The starting design is a nanobody modelled against holo-ACP synthase from Mycoplasmatota. Its CDR2 and nearby framework lie against a helical patch of the target, while CDR3 reaches a neighbouring surface of strands and loops.

Target sequence: MIGIDITKLSRFKNKTDAFLKKVLHPNELVLYNQLNNDEKIKFLATRWVIKEAIFKANNQKSSFSKLNIVKNKLKYWLIDNNEIIDHRFQISTSNDGDFVVAVVYLIDRR

Starting nanobody: QVQLVESGGGLVQAGGSLRLSCAASGSISSIDMLGWYRQAPGKQRELVAAIMSADRNAYADSVKGRFTLSRDNAKNTVYLQMNSLKPEDTAVYYCNVLDSAMYWGQGTQVTVSS

Predicted structure:
């Protein structure tokens, strides 16, 4: 299953604390709060578009604040409830100008 | 294969200090992605402090100003200095490294008595 989503960075300016808590996992908020304003916009937009792409690939509605997305170098990962990487979700992003896109490939293992 | 060895936990009175250490060994490429987490009984494991870059660290609001990360790259070790400890800091503390996978230590118990 493949999910894709695109958004504009500019849509994520001036978001309320309530919006942040609905979109970001508590561990993501810890990182977010250390960022400068431009980094905050990109962080939030990127997490949003990844989580939208996860929803489209998974076809299951999940609270975005329960999805913990981590980044190492240029790679993003979804962390599961056992605090390990959920390797079923392969995540790639790109951004150009005001746009960020995420693609998620969900490996179906039965 | 990566191994993380945590140390420095123990029993301390409120207002006291502890210094946690996390030494990394094995096939790890860098400790630049090291974080400290804690888990109290019946609660989810929460991020307490993390290295974000060579000169920037993140701290949970509950520990800001009291906890400080430092590292010794020669020893491949990260330290968490915990000052002004409160009973609500009581938890098992875990270090974690994100590299090609998520690696966890065994955890070290910190108990802060009132």
């Amino acid at each position: 299953m493949i999910g894709i989503d695109i958004t504009k960075l500019s849509r994520f300016k001036n978001k309320t604390d309530a919006f942040l808590k609905k979109v970001l996992h508590p561990n993501e908020l810890v990182l977010y709060n250390q960022l400068n304003n431009d980094e905050k916009i990109k962080f939030l937009a990127t997490r949003w578009v990844i989580k939208e792409a996860i929803f489209k690939a998974n076809n299951q509605k999940s609270s975005f604040s329960k999805l913990n997305i981590v980044k190492n170098k240029l790679k993003y990962w979804l962390i599961d409830n056992n605090e390990i990487i959920d390797h079923r979700f392969q995540i790639s992003t790109s951004n150009d100008g005001d746009f960020v896109v995420a693609v998620v490939y969900l490996i179906d293992r039965r | 294969q990566v191994q993380l060895v945590e140390s420095g936990g123990g029993l301390v009175q409120a207002g006291g200090s502890l210094r946690l250490s996390c030494a990394a060994s094995g096939s790890i490429s860098s400790i630049d992605m090291l974080g400290w987490y804690r888990q109290a009984p019946g609660k989810q494991r929460e991020l307490v402090a993390a290295i974000m870059s060579a000169d920037r660290n993140a701290y949970a609001d509950s520990v800001k100003g009291r906890f400080t990360l430092s590292r010794d790259n020669a020893k491949n070790t990260v330290y968490l200095q915990m000052n002004s400890l409160k009973p609500e800091d009581t938890a098992v503390y875990y270090c974690n490294v994100l590299d090609s996978a998520m690696y966890w230590g065994q955890g070290t118990q910190v108990t802060v008595s009132s």

Numbering runs sequentially along each chain, without an antibody scheme. All structures and binding changes here are computed, and none is confirmed by measurement. Each mutant alters the nanobody and is compared with the parent, the best design so far.

## Mutant 1

Q: Binder Met33 in CDR1 rests on target Asn72. Arg56 in CDR2 lies against target Gln34 and forms a salt bridge with target Glu39. What do M33W and R56H do?

A: Predicted affinity falls sharply. Trp33 contacts target Leu31 and Val70, but His56 only grazes Glu39. Histidine is shorter and mostly uncharged, so the lost bridge is a plausible cause, though the bulky tryptophan may contribute.

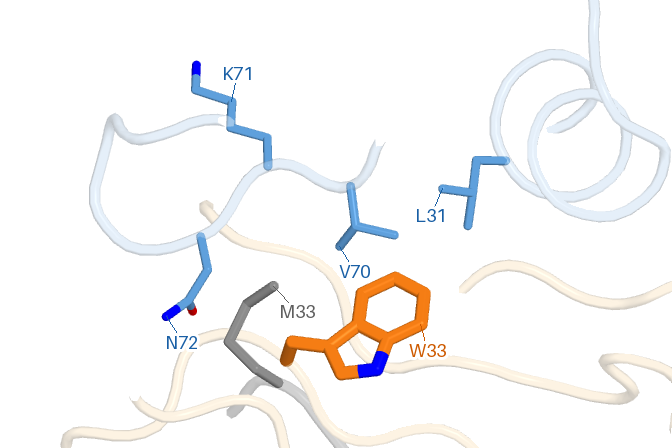
M33W near target Leu31, Val70 and Asn72, with the old side chain gray, the new one orange and target residues blue. Throughout, dashed lines are the polar contacts of just the one model drawn; some don't hold up in repeat predictions, and the text doesn't count them.

## Mutant 2

Q: R56S replaces the same arginine, and N57L replaces an asparagine that brushes target Gln34. How does the pair fare?

A: It is predicted to be deleterious. Both new residues merely skim Gln34. Serine cannot bridge to Glu39, and leucine adds no apparent compensation.

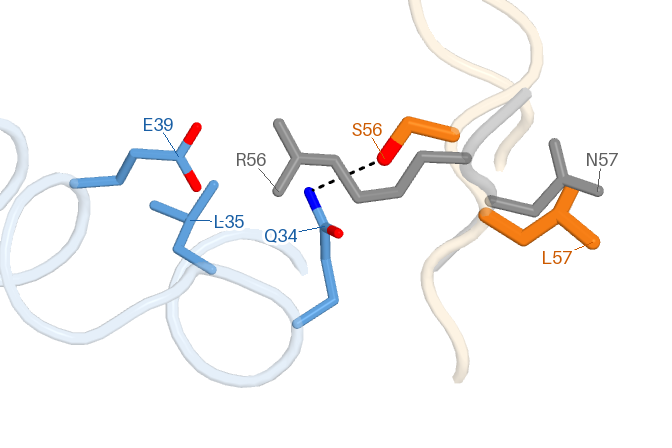
R56S and N57L beside target Gln34, Leu35 and Glu39.

## Mutant 3

Q: Binder Ala58 nestles against target Val30, Leu31 and Gln34, while Asp99 in CDR3 makes a backbone hydrogen bond with target Asn72. What follows from A58V and D99H?

A: The calculation strongly disfavors them and finds no reliable binding arrangement. Branched valine may crowd the helix, but no contacts are available to test that idea.

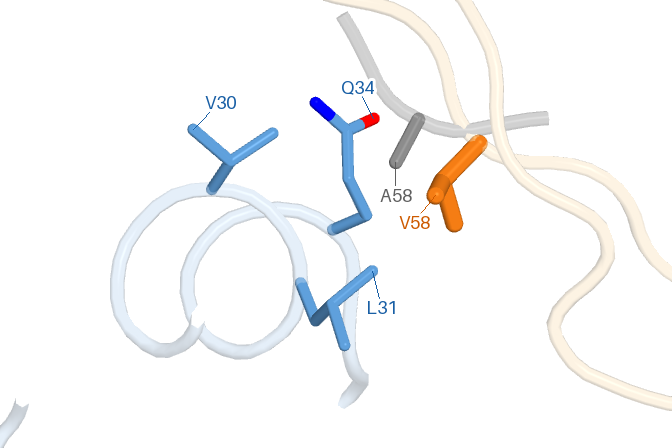
A58V with target Val30, Leu31 and Gln34.

## Mutant 4

Q: R56A and N57S shorten the binder side chains that pair with target Glu39 and brush target Gln34, respectively. What happens?

A: Predicted binding is reduced. Ala56 and Ser57 make only glancing contact with Gln34, again suggesting that arginine's reach and charge matter.

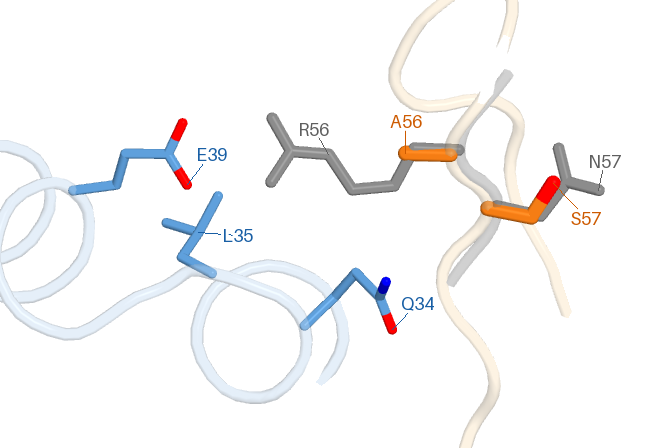
R56A and N57S near target Gln34, Leu35 and Glu39.

## Mutant 5

Q: A58G removes the methyl group facing target Val30, Leu31 and Gln34, and D99G removes the side chain of a residue bonded to target Asn72. What is the effect?

A: The modelled interface deteriorates badly. Gly99 keeps the backbone hydrogen bond, but Gly58 hardly meets the helix. Lost packing may be responsible, as may the flexibility of two added glycines.

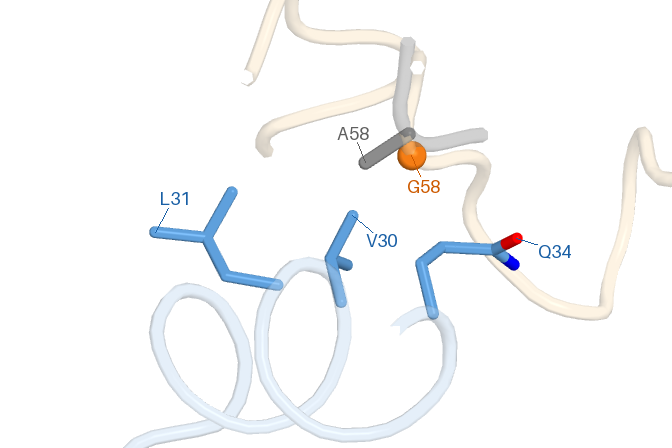
A58G facing target Val30, Leu31 and Gln34.

## Mutant 6

Q: Binder Leu98 contacts target Val70, Asn72 and Ile85 and, like Asp99, has a backbone hydrogen bond with Asn72. How do L98F and D99N compare?

A: They are predicted to be neutral, so the parent stays. Phe98 also reaches target Trp77 but loses the hydrogen bond, while Asn99 keeps its own. Gains and losses may cancel.

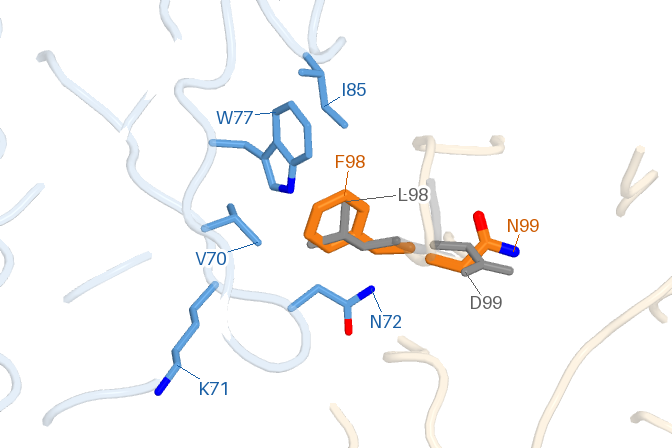
L98F and D99N among target Val70, Asn72, Trp77 and Ile85.

## Mutant 7

Q: N57A trims a residue just touching target Gln34, and A58L enlarges the one set against target Val30, Leu31 and Gln34. What results?

A: Predicted affinity drops steeply, and the complex cannot be modelled with confidence. As with valine, the space at position 58 may be too tight.

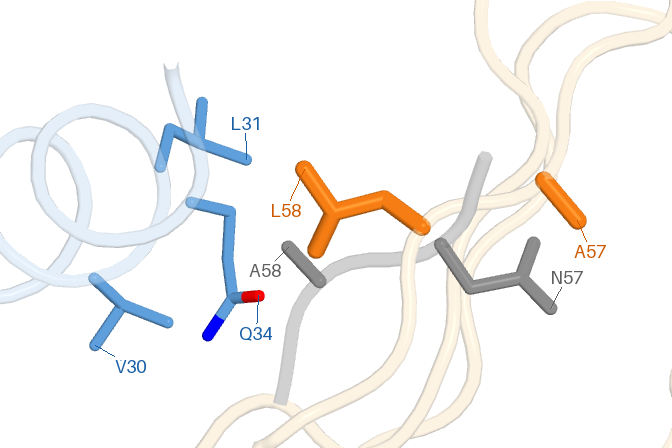
A58L and N57A by target Val30, Leu31 and Gln34.

## Mutant 8

Q: A58G, at the same helical contact, now comes with S100T, where the serine skims target Ile85 and His87. How does this combination do?

A: It is predicted to be strongly deleterious. Thr100 still skims Ile85, and Gly58 again loses close packing. Two such results with different partner mutations point toward the missing methyl group.

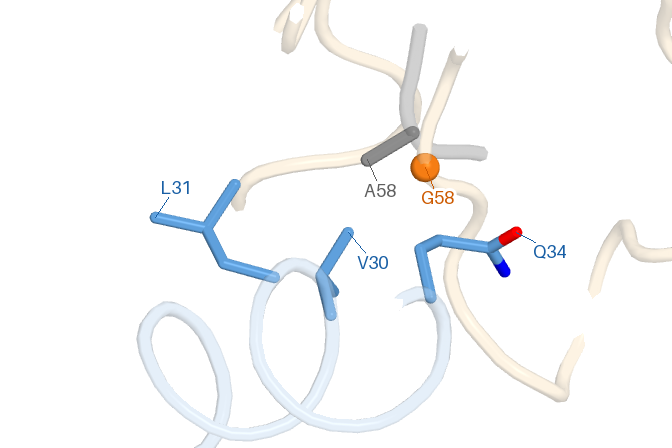
A58G alongside target Val30, Leu31 and Gln34.

## Mutant 9

Q: R56N replaces the salt-bridge partner of target Glu39, and Y59D replaces a tyrosine that grazes target Val30. What is the outcome?

A: Predicted binding is greatly reduced. Asp59 hydrogen-bonds to target Gln34, but Asn56 has no stable contact, and binder Leu98 loses its bond to target Asn72. The new bond apparently cannot repay those losses.

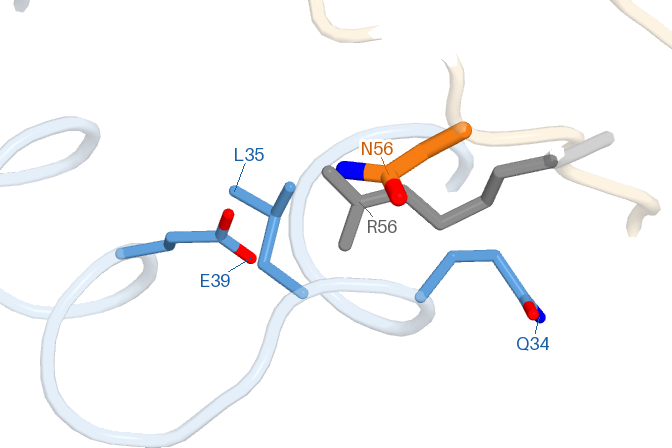
R56N with target Gln34, Leu35 and Glu39.

## Mutant 10

Q: Binder Ser29 lightly touches target Lys73, and Met52 covers target Leu31, Gln34 and Leu35. What do S29Q and M52F change?

A: Predicted binding is essentially unchanged, and the parent is retained. Gln29 makes no lasting contact, while Phe52 covers the same residues as methionine. This largely hydrophobic patch seems to accept either.

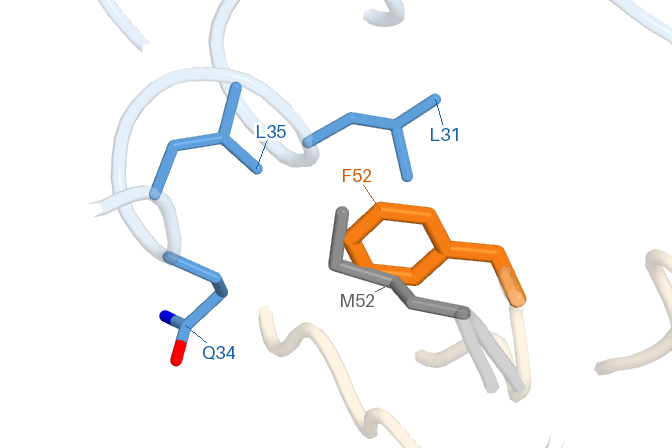
M52F against target Leu31, Gln34 and Leu35.

## Mutant 11

Q: Binder Asn57 brushes target Gln34, and Ser100 skims target Ile85 and His87. What comes of N57H and S100G?

A: Predicted affinity rises, and this mutant becomes the parent. His57 makes a backbone hydrogen bond with Gln34, Gly100 makes one with target Asn72, and binder Met33 now contacts target Leu31. Glycine may let CDR3 bend into a better fit, though neither mutation can be credited alone.

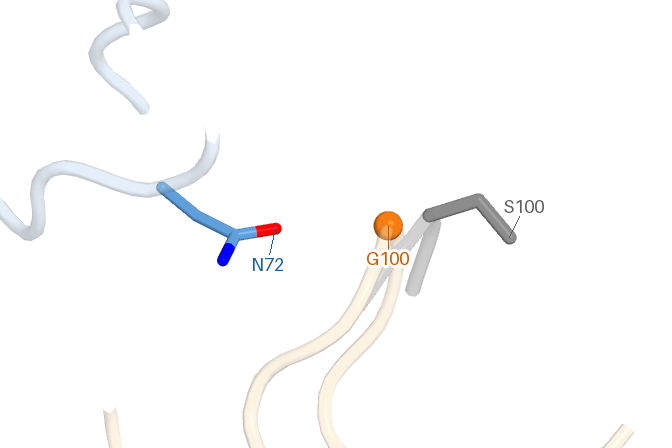
S100G beside target Asn72.

## Mutant 12

Q: In this parent, Leu98 contacts target Val70 and Asn72, with a backbone hydrogen bond to the latter, and Asp99 forms a salt bridge with target Lys73. What about L98T and D99L?

A: The calculation disfavors them. Thr98 holds Asn72 but leaves Val70, and Leu99 only grazes Asn72. Giving up both hydrophobic packing and a charge pair probably explains the decline.

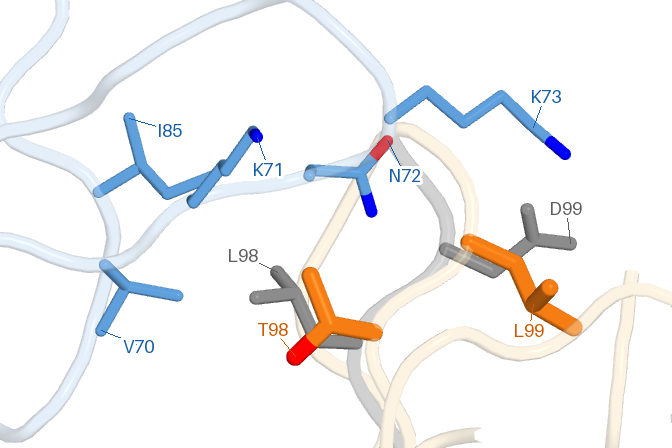
L98T and D99L near target Val70, Asn72 and Lys73.

## Mutant 13

Q: L98R and D99T replace those same binder residues, which face target Val70, Asn72 and Lys73. How do they fare?

A: Predicted affinity holds about level, and neither is kept. Thr99 has little contact, but Arg98 lies on Val70 and bridges to target Glu83, while binder Asp32 takes over the bridge to Lys73. These gains may offset looser packing by binder Arg56, Ala58 and Met102.

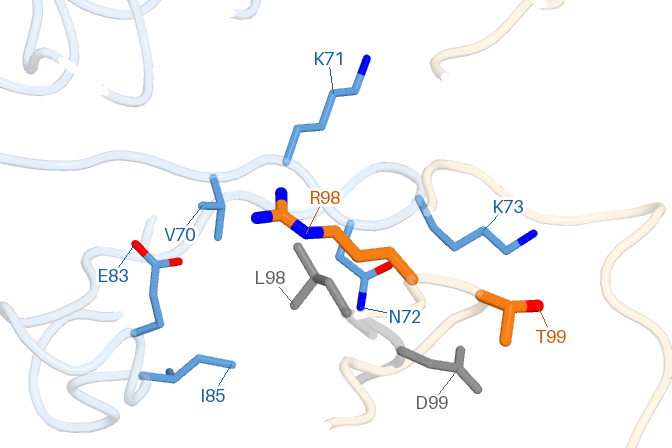
L98R and D99T with target Val70, Asn72, Lys73 and Glu83.

## Mutant 14

Q: R56W puts an aromatic ring in place of target Glu39's partner, and A58S adds a hydroxyl to the residue facing target Val30, Leu31 and Gln34. What happens?

A: The pair is predicted to be highly deleterious, with no trustworthy complex emerging. Losing the charge and placing a polar group at a snug contact could each hurt, but the cause remains unresolved.

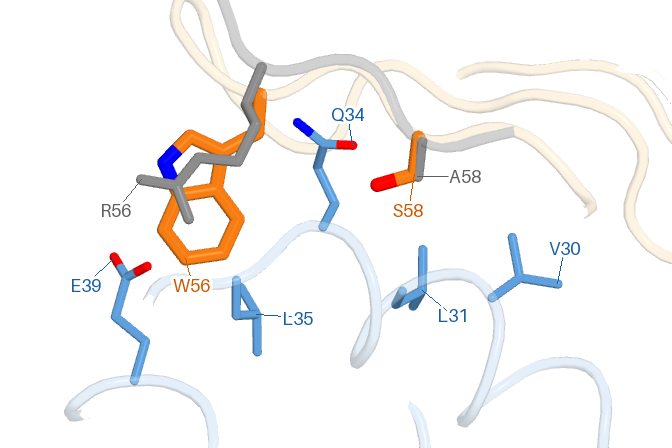
A58S and R56W, laid onto the earlier design's pose, near target Val30, Leu31, Gln34 and Glu39.

## Mutant 15

Q: Binder Asp99 pairs with target Lys73, and Met102 rests on target Ile79 and Ile84. What do D99E and M102S bring?

A: The modelled interface improves, and both mutations join N57H and S100G in the new parent. Glu99 trades the salt bridge for packing and a backbone hydrogen bond with target Asn72. Ser102 only brushes Ile84, but binder Ala101 gains a backbone-to-backbone hydrogen bond with target Ile85. The smaller serine may let CDR3 settle differently, outweighing packing lost by binder Met33, Ala58 and Leu98.

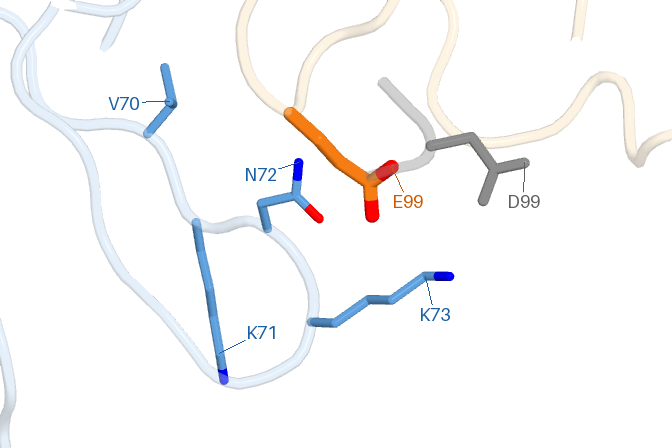
D99E near target Asn72 and Lys73, with the old binder laid onto the new pose.

## Mutant 16

Q: Binder Tyr59 grazes target Val30, and Glu99 packs and hydrogen-bonds at target Asn72. What is the effect of Y59R and E99I?

A: Predicted affinity falls a long way. Arg59 still grazes Val30, and Ile99 touches Asn72 without the hydrogen bond. Branched isoleucine may strain the loop, though these modest contact changes do not fully explain the drop.

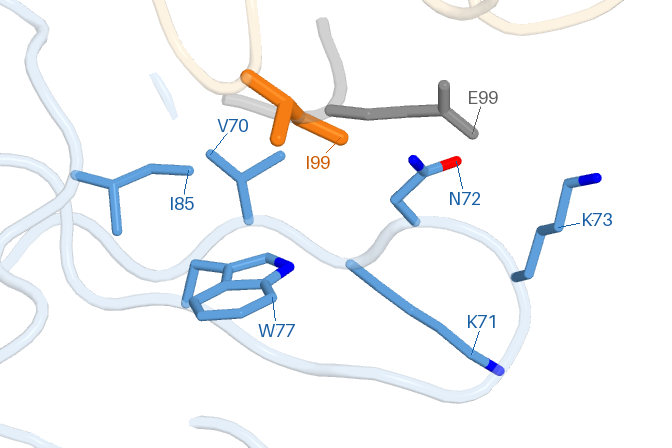
E99I beside target Lys71, Asn72 and Lys73.

## Mutant 17

Q: Binder Glu99 and Ala101 make backbone hydrogen bonds with target Asn72 and Ile85, respectively. What follows from E99W and A101W?

A: They are heavily disfavored by the calculation. Trp99 lies on target Lys71 and Asn72, Trp101 scarcely meets target Glu83 and Ile85, and both bonds vanish. The large rings probably push the backbone out of position.

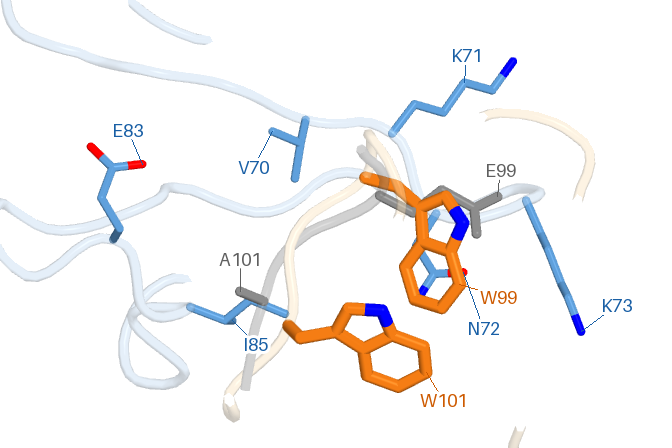
E99W and A101W among target Lys71, Asn72, Glu83 and Ile85.

## Mutant 18

Q: Binder Arg56 bridges to target Glu39, and His57 hydrogen-bonds with target Gln34. How do R56L and H57E perform?

A: Predicted binding is much reduced, and the nanobody shifts. Leu56 just reaches target Leu35, Glu57 skims Gln34, and binder Ala101 loses its bond to target Ile85. CDR2 may help position the whole binder, and making it more negative near Glu39 could weaken that hold.

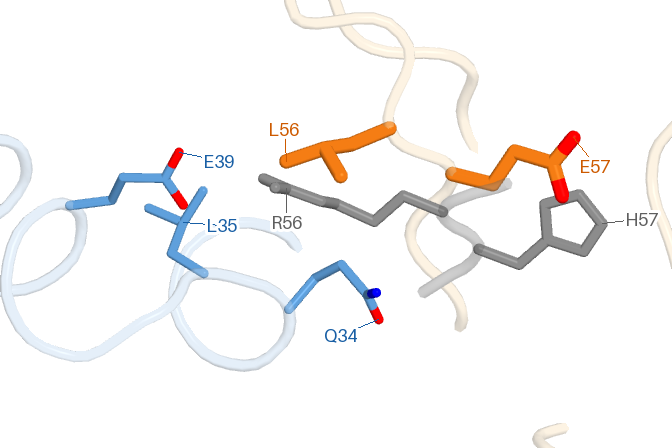
R56L and H57E by target Gln34, Leu35 and Glu39.

## Mutant 19

Q: Binder Leu98 now only brushes target Leu31 and Val70, and Tyr103 grazes target Ile84. What do L98F and Y103R do?

A: The modelled interface deteriorates. Phe98 contacts target Val70, Ile79 and Ile85, and binder Glu99 bridges to target Lys73. However, Arg103 finds no stable partner, and binder Ala101 loses its bond to Ile85. L98F appeared earlier in a mutant predicted to be neutral, so Y103R or the altered loop may account for the difference.

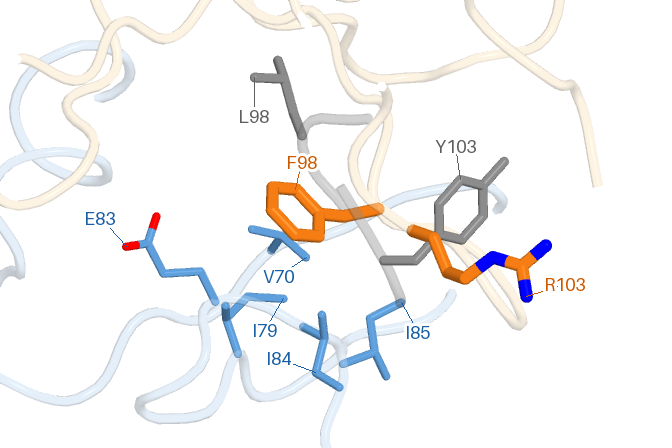
L98F and Y103R near target Val70, Ile79, Ile84 and Ile85, with the old binder laid onto the new pose.

## The design and its target

The best design is mutant 15, carrying N57H, D99E, S100G and M102S. Its interface is modelled with confidence, and its predicted binding is improved over the start.

Final nanobody: QVQLVESGGGLVQAGGSLRLSCAASGSISSIDMLGWYRQAPGKQRELVAAIMSADRHAYADSVKGRFTLSRDNAKNTVYLQMNSLKPEDTAVYYCNVLEGASYWGQGTQVTVSS

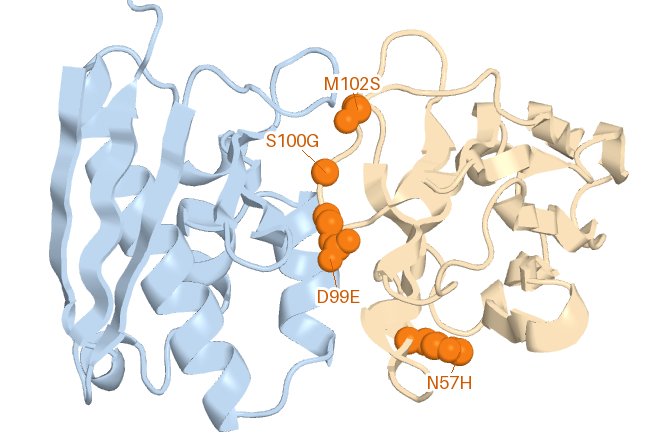
The whole final complex, with the target pale blue, the binder pale orange and side chains that differ from the start as orange spheres.

On the helical side, the predictions favor a long, positive Arg56 reaching target Glu39 and a small, nonpolar Ala58 against target Val30 and Gln34. Every mutant altering either has lower predicted affinity, although each also carries another mutation. Binder position 52 suits a sizeable hydrophobic side chain, methionine or phenylalanine, over target Leu31, and His57 fits beside Gln34. The unmutated framework contributes too, with Leu47 on target Asn27, Val30 and Leu31, and Arg45 and Trp104 on target Glu83.

In CDR3, the predictions favor glutamate at 99 followed by small residues at 100 to 102, an arrangement that allows backbone hydrogen bonds with target Asn72 and Ile85. They argue against removing the charge at 56, resizing position 58, or placing bulky hydrophobic residues at 99 and 101, where extra packing can come at the expense of those bonds.